User: The target is a bacterial PaaI family thioesterase.

Target sequence: MDKQALQAHFEQVLADAEPEFGKFFLARFYGLDIEYVGERCRVTLPIREHTLNPVGKLHGGVLATALDVSMGHLIHHVTGQGGSTVEMKIQYLRPADSGRIVCEACFLKQGRSLAFMESRATNEDGKLIAVATATWAMPKPQG

Starting nanobody: EVQLVESGGGVVQPGGSLRLSCVASRIIFSLYMMAWYRQTPGNQRDWLATINAIGITDYADSVKGRFTVSRDNAKNTVYLQMNSLRPEDTALYYCRDVISNYWGQGTLVTVSS

Predicted starting complex, target first:
């Protein structure tokens, strides 16, 4: 691990991060690129040395963060507000150790105050890395 | 369950304009993001535009600059203003409640060649 480069990255993130959608510390630190395509939110996660687990594969918790961020940012995109994760289940289907992972979120179904969502993570070859399903508490409409 | 009814379709000359409307009724849940799609026979529905709960819009490249989506929340209505119409815009146009995954029945737009 290049500790000097990681220190510089950490300091840049501290300088740039804001407590806002798209700009918060974890998004900056993991280098997440967040974009919206049609009805979906796409989060691109670059695999870097500080995102690896002890056996040299993308850390499941880092991938979970990207999946959760993709769903939460889709809710913000749709509502102008934030939702809350009630539960999330992840199936990890293929390891990854380099390149970029794309997490793409969509809605499955809305209930009265809940939304049911999915996010699918794929590598640069289009192979499915993980799938998350989740229940989210929706924000109250602004009155 | 929400009902979505599109209207305003018809026959128009190339270069012409149409304004489509989508009226939502039987709203049990809040309307958040609404979308417009179109479909030609034998093909999947193509996304055109979205508008979220606070009026932020997005467009497919094929219609950007020609189509404008808007909403009137007091009337539970979403509009699609279509300008500079081309024969390839001929299709059945649908509105959709994105979060609840409900669709309207569609309104036909024909741009005569």
């Amino acid at each position: 691990m290049d500790k000097q480069a990681l220190q510089a990255h950490f300091e840049q993130v501290l300088a740039d991060a804001e407590p806002e959608f798209g700009k918060f510390f974890l998004a900056r630190f993991y280098g997440l690129d967040i974009e919206y395509v049609g009805e979906r939110c796409r989060v691109t996660l670059p695999i870097r040395e500080h995102t690896l687990n002890p056996v040299g594969k993308l850390h499941g918790g880092v991938l979970a963060t990207a999946l959760d961020v993709s769903m939460g940012h889709l809710i913000h995109h749709v509502t102008g507000q934030g939702g809350s994760t009630v539960e999330m289940k992840i199936q990890y289907l293929r390891p990854a150790d380099s390149g970029r992972i794309v997490c793409e979120a969509c809605f499955l179904k809305q209930g009265r105050s809940l939304a049911f969502m999915e996010s699918r993570a794929t590598n640069e070859d289009g192979k499915l890395i993980a799938v998350a399903t989740a229940t989210w508490a929706m924000p109250k409409p602004q009155g | 369950e929400v009902q979505l009814v599109e209207s305003g379709g018809g026959v128009v000359q190339p270069g012409g304009s149409l304004r489509l409307s989508c009226v939502a009724s039987r709203i049990i849940f809040s309307l958040y993001m609404m979308a417009w799609y179109r479909q030609t026979p034998g093909n999947q529905r193509d996304w055109l535009a979205t508008i979220n709960a606070i009026g932020i819009t997005d467009y497919a490249d094929s219609v950007k600059g020609r189509f404008t989506v808007s909403r009137d929340n007091a009337k539970n209505t979403v509009y699609l203003q279509m300008n500079s119409l081309r024969p390839e815009d001929t299709a059945l146009y649908y509105c959709r409640d994105v979060i609840s995954n409900y669709w309207g029945q569609g309104t036909l737009v024909t741009v005569s060649s």

Reply: All structures and binding effects discussed here are computed rather than measured.

User: Numbering each chain sequentially, the first trial makes the binder swaps Asn52Asp and Ile54Val. What happens?

Reply: Asn52 hydrogen-bonds to the backbone of target His77 and rests against Val78, while Ile54 meets target Gly80. Predicted affinity decreases, so the start remains the running best. No reliable pose emerges, but aspartate probably cannot replace asparagine as a hydrogen-bond donor.

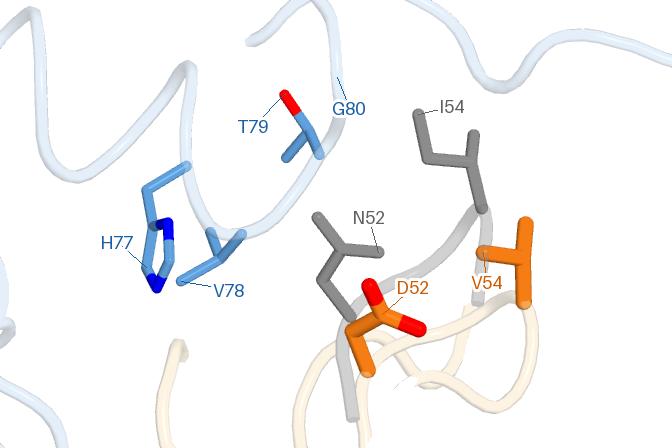
Asn52Asp and Ile54Val near target His77, Val78 and Gly80, with old side chains gray, new ones orange and target residues blue. These views use one predicted model apiece and draw its polar contacts as dashes; only those that persist from model to model count as bonds in the text.

User: What about Tyr32Leu with Arg96Tyr?

Reply: Tyr32 lies against target Val78, Thr79 and Met138 and bonds to the Pro139 backbone. Arg96 forms a salt bridge with target Glu39. This pair comes out behind in the prediction. Its placement is uncertain, though removing both the hydroxyl at 32 and the charge at 96 plausibly hurts.

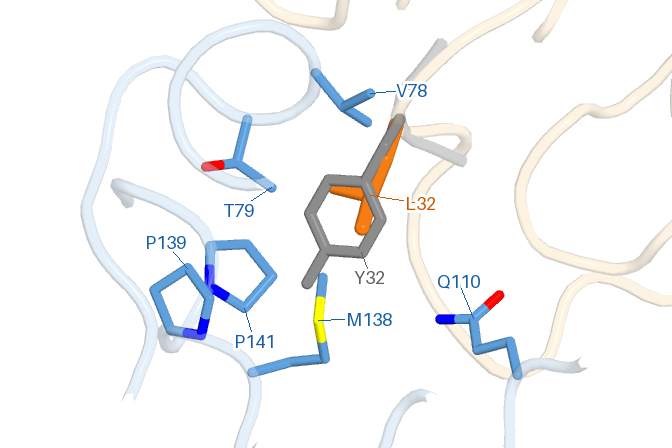
Tyr32Leu overlaid on the earlier pose, near target Val78, Thr79, Met138 and Pro139.

User: And Ile28Glu with Ser100Thr?

Reply: Ile28 has no steady partner, and Ser100 only grazes target Gln110. Computed binding goes down. There is no dependable pose, and the sparse original contacts do not explain the loss.

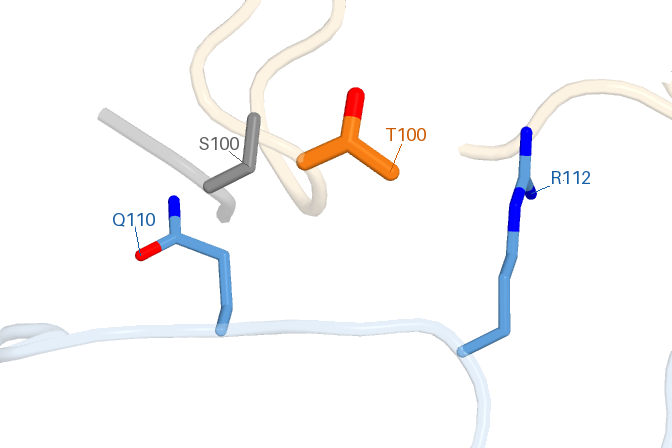
Ser100Thr beside target Gln110 and Arg112.

User: How do Ile28Asp and Asn101Gln fare?

Reply: Ile28 again lacks a lasting contact, and Asn101 brushes target Leu108. The variant is predicted to bind more weakly and cannot be placed confidently. Both acidic replacements at 28 accompany losses, so negative charge may be unwelcome, but neither is tested alone.

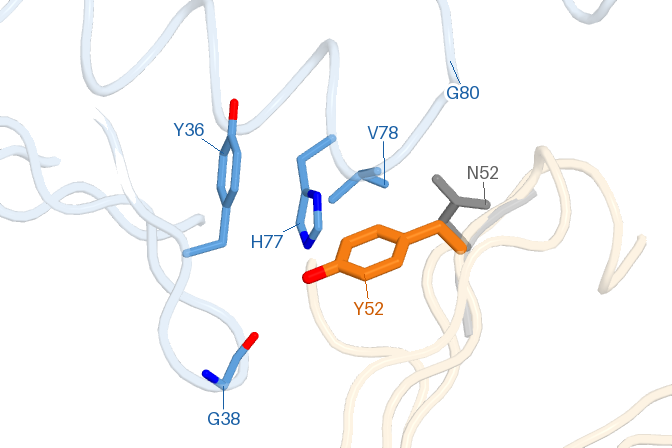
Asn52Tyr overlaid on the earlier pose, near target His77, Val78 and Gly80.

User: What of Phe29Val with Asn52Tyr, the trial that comes just before that pair?

Reply: Phe29 covers target Gln110, Gly111 and Arg112, while Asn52 engages target His77 and Val78. The result is expected to be a weaker binder than the start. Its pose is unresolved, but valine may cover less surface, and tyrosine may be too long to preserve asparagine's bond.

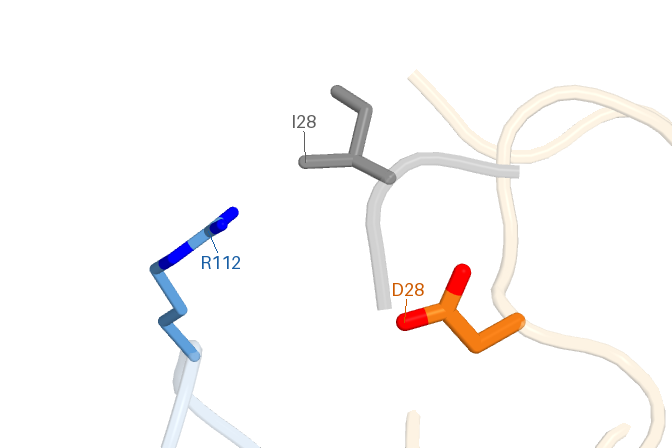
Ile28Asp overlaid on the earlier pose, near target Arg112.

User: What do Ile99Val and Asn101Gln do?

Reply: In the binder's CDR3 loop, Ile99 sits against target Phe107 and Gln110, and Asn101 skims target Leu108. Predicted affinity increases greatly, making this the running best.

Val99 keeps both partners and adds target Val78, while Gln101 lightly touches target Glu39, Phe107 and Leu108. Binder Ser30 gains a backbone hydrogen bond to target Gln110, and binder Ser100 settles against that residue too. Framework residues Tyr37 and Trp47 lose their packing against target Glu39 and Gly38, respectively. The smaller valine may let the loop seat better, although neither swap can take sole credit.

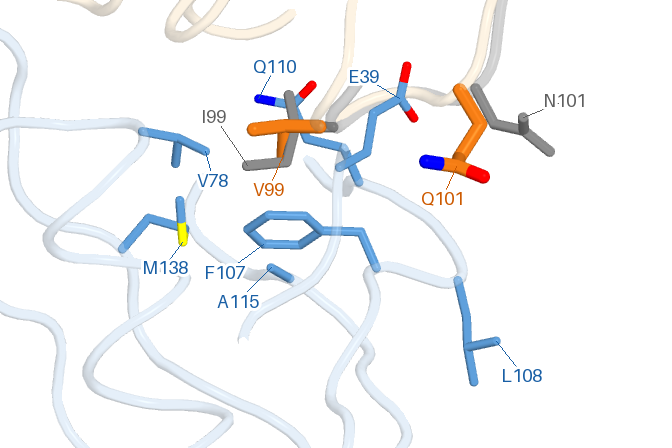
Ile99Val and Asn101Gln among target Glu39, Val78, Phe107, Leu108 and Gln110.

User: Carrying those forward, what about Phe29Gln and Ser100Gly?

Reply: Phe29 spans target Gln110 through Arg112, while Ser100 leans on target Gln110 and bonds to it through its own backbone. This design is predicted to bind more tightly and becomes the running best. Gln29 touches only Gln110, and Gly100 retains the backbone bond, which needs no side chain. Reduced contact does not explain the gain, though glycine's flexibility might ease the loop's fit.

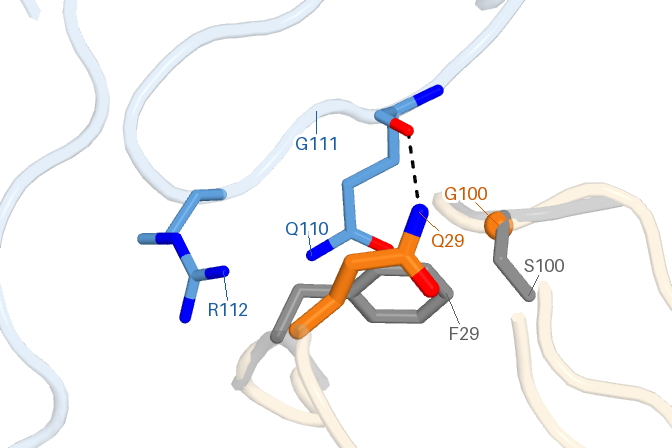
Phe29Gln and Ser100Gly beside target Gln110, Gly111 and Arg112.

User: On that design, how do Ser30Glu and Arg96Lys perform?

Reply: Ser30 bonds to target Gln110 and touches Pro141, and Arg96 pairs with target Glu39. Computed binding goes down. Both replacements preserve those contacts, and binder Gln101 gains a bond to Glu39, but binder Tyr32 loses target Pro141. That loss may matter, though the contacts offer no clear explanation.

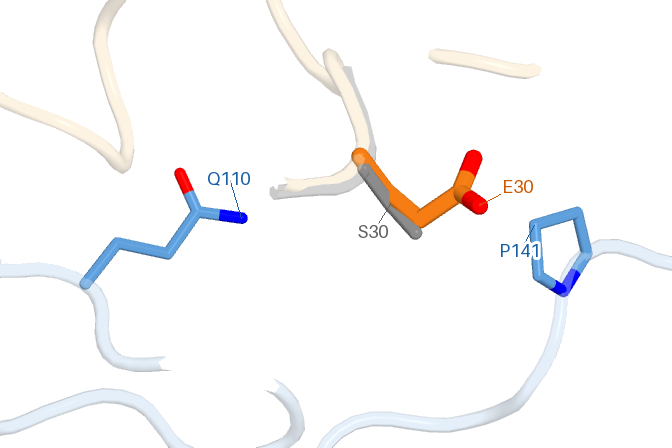
Ser30Glu near target Gln110 and Pro141.

User: What follows from Tyr32Arg with Gly100Glu?

Reply: Tyr32 nestles among target Val78, Thr79, Met138 and Pro141 while bonding to Pro139. Gly100 bonds to target Gln110. The variant comes out far behind in the prediction, with no trustworthy pose. Charged arginine probably suits the largely nonpolar patch poorly, and glutamate may restrict the loop.

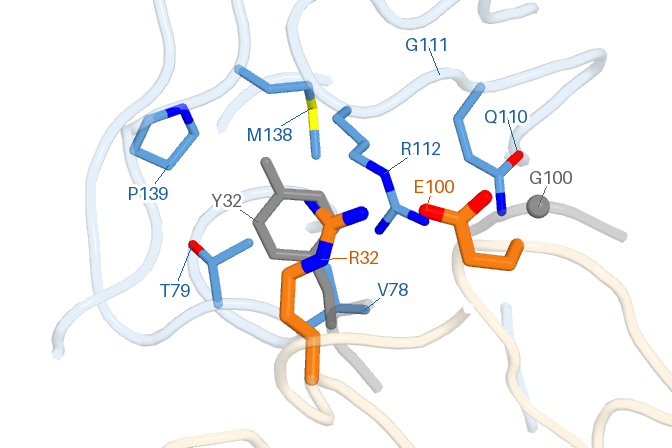
Tyr32Arg and Gly100Glu near target Val78, Gln110, Met138 and Pro139.

User: And Ser30Ala with Tyr32Phe?

Reply: Ser30 and Tyr32 hydrogen-bond to target Gln110 and Pro139, respectively, and both touch Pro141. Predicted affinity decreases. Ala30 still meets Pro141 and Phe32 keeps the ring's packing, but both bonds disappear, and binder Gln29 leaves Gln110. Phenylalanine lacks tyrosine's hydroxyl, which may contribute. Because Ser30 bonds through its backbone, that loss suggests a shifted loop.

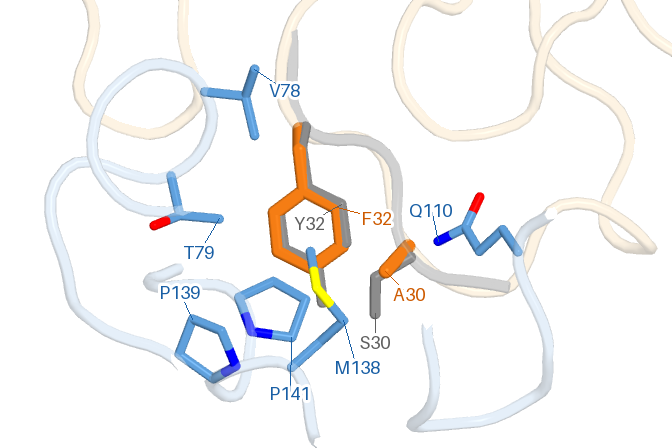
Ser30Ala and Tyr32Phe near target Gln110, Met138, Pro139 and Pro141.

User: How about Asn52Asp with Asp97Glu?

Reply: Asn52 bonds to the target's His77 backbone and contacts Val78, whereas Asp97 hardly reaches target Gln110. This is expected to be a much weaker binder. Asp52 keeps Val78 but loses the bond, consistent with lacking a donor. Glu97 gains a bond to Gln110, and some new packing appears elsewhere. However, binder Tyr32 loses target Val78 and Pro139, and binder Gln29 loses Gln110, apparently outweighing the gains.

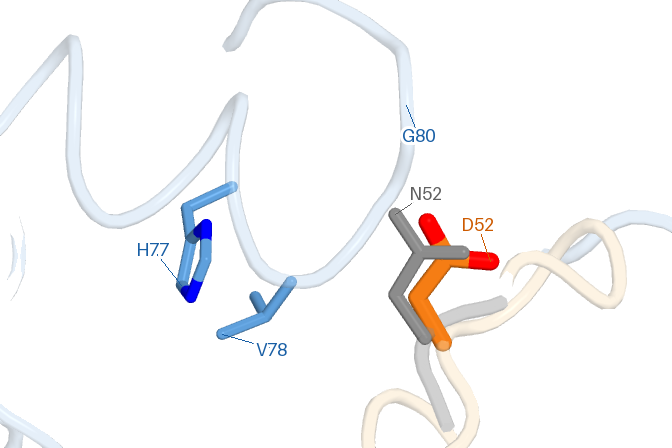
Asn52Asp beside target His77, Val78 and Gly80.

User: What happens with Ala53Phe and Val99Thr?

Reply: Ala53 shares a backbone-to-backbone bond with target Val78 and touches Thr79. Val99 contacts target Val78, Phe107 and Gln110. Computed binding goes down sharply. Phe53 keeps its contacts and reaches target Pro141, which binder Ser30 and Tyr32 both lose, while Thr99 loses Val78. The bulky ring may displace its neighbors, and polar threonine may suit the nonpolar site less well.

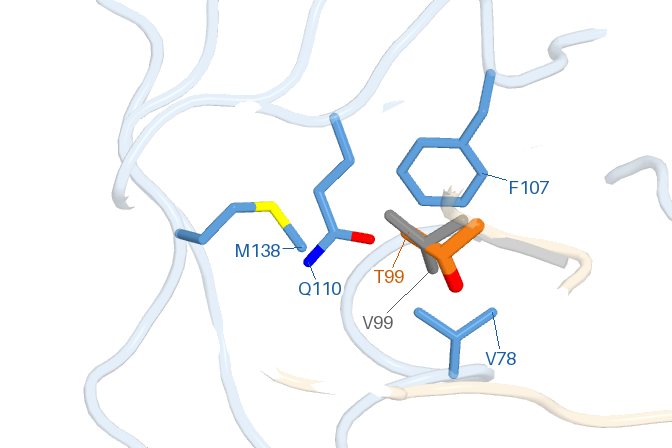
Val99Thr among target Val78, Phe107, Gln110 and Met138.

User: And Ile28Thr with Arg96Leu?

Reply: Ile28 now grazes target Arg112, and Arg96 holds its salt bridge to target Glu39. The pair is predicted to bind more weakly. Thr28 has no stable contact, and neutral Leu96 scarcely meets Glu39. Added packing by binder Trp47, Val98 and Val99 seemingly fails to offset the lost charge pair.

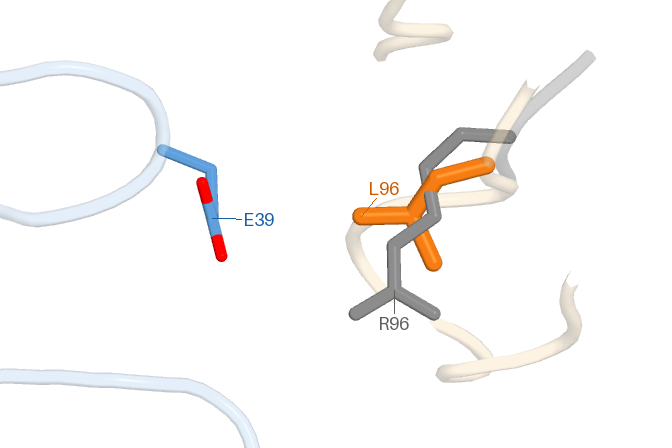
Arg96Leu beside target Glu39.

User: What do Ser30Tyr and Tyr32Ile give?

Reply: Ser30 engages target Gln110 and Pro141, while Tyr32 reaches from target Val78 and Thr79 to Met138, Pro139 and Pro141. Predicted affinity decreases steeply. Tyr30 retains only Pro141, and Ile32 only Val78 and Thr79. Binder Gln29 and Gly100 also lose Gln110. Isoleucine probably cannot span the patch, and bulk at 30 may unseat the loops.

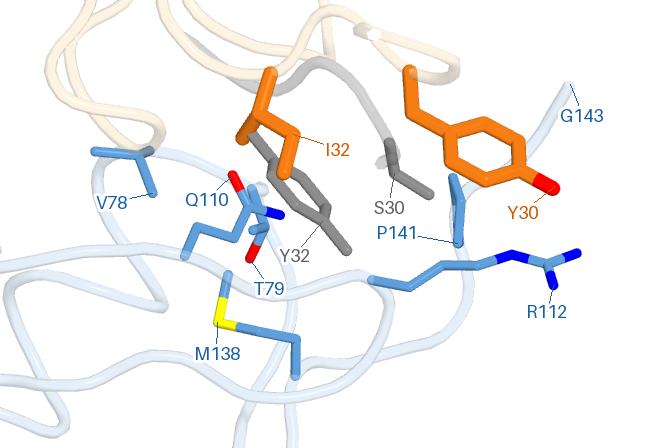
Ser30Tyr and Tyr32Ile near target Val78, Thr79, Gln110, Met138 and Pro141.

User: How do Ser30Gln and Arg96Leu fare?

Reply: Ser30 contacts target Gln110 and Pro141, and Arg96 pairs with target Glu39. In the prediction, this comes out far behind. The salt bridge vanishes, binder positions 29, 30 and 100 lose Gln110, and binder Tyr32 trades Pro141 for Gln110. The drop exceeds that of the other Arg96Leu trial, suggesting an added cost from Gln30, although that variant also changes position 28.

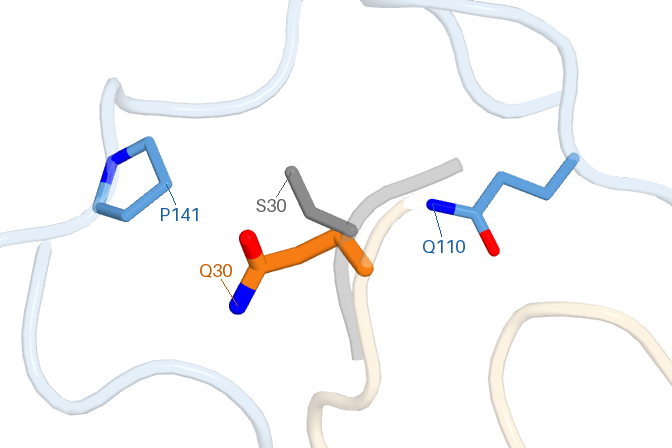
Ser30Gln near target Gln110 and Pro141.

User: Which design is best overall?

Reply: The one carrying Phe29Gln, Ile99Val, Ser100Gly and Asn101Gln. It is predicted to bind far more tightly than the start, with a confidently modelled interface.

Final sequence: EVQLVESGGGVVQPGGSLRLSCVASRIIQSLYMMAWYRQTPGNQRDWLATINAIGITDYADSVKGRFTVSRDNAKNTVYLQMNSLRPEDTALYYCRDVVGQYWGQGTLVTVSS

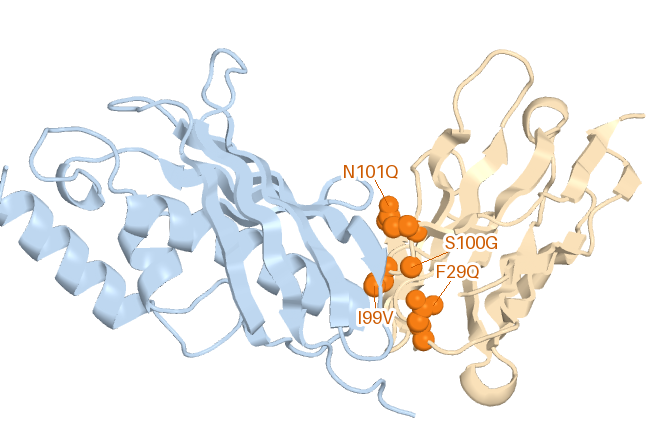
The final complex, with the target pale blue, the binder pale orange and changed side chains as orange spheres.

User: What does this target want from a binder?

Reply: The predictions favor tyrosine at binder position 32, with its ring across target Val78, Thr79, Met138 and Pro141 and a bond to the Pro139 backbone. They also favor asparagine at 52 as a donor to target His77, and arginine at 96 opposite target Glu39.

Small binder residues complete the fit: Ala53 against target Val78 and Thr79, nonpolar Val99 between target Val78 and Phe107, and Ser30 and Gly100 offering their backbones to target Gln110. Glutamines at 29 and 101 rest on target Gln110 and Phe107.

Since the swaps come in pairs, individual preferences remain inferences. Still, the predictions argue against replacing Ser30, Tyr32 or Arg96, placing acids at 28 or 52, and adding bulk at 53 together with polarity at 99.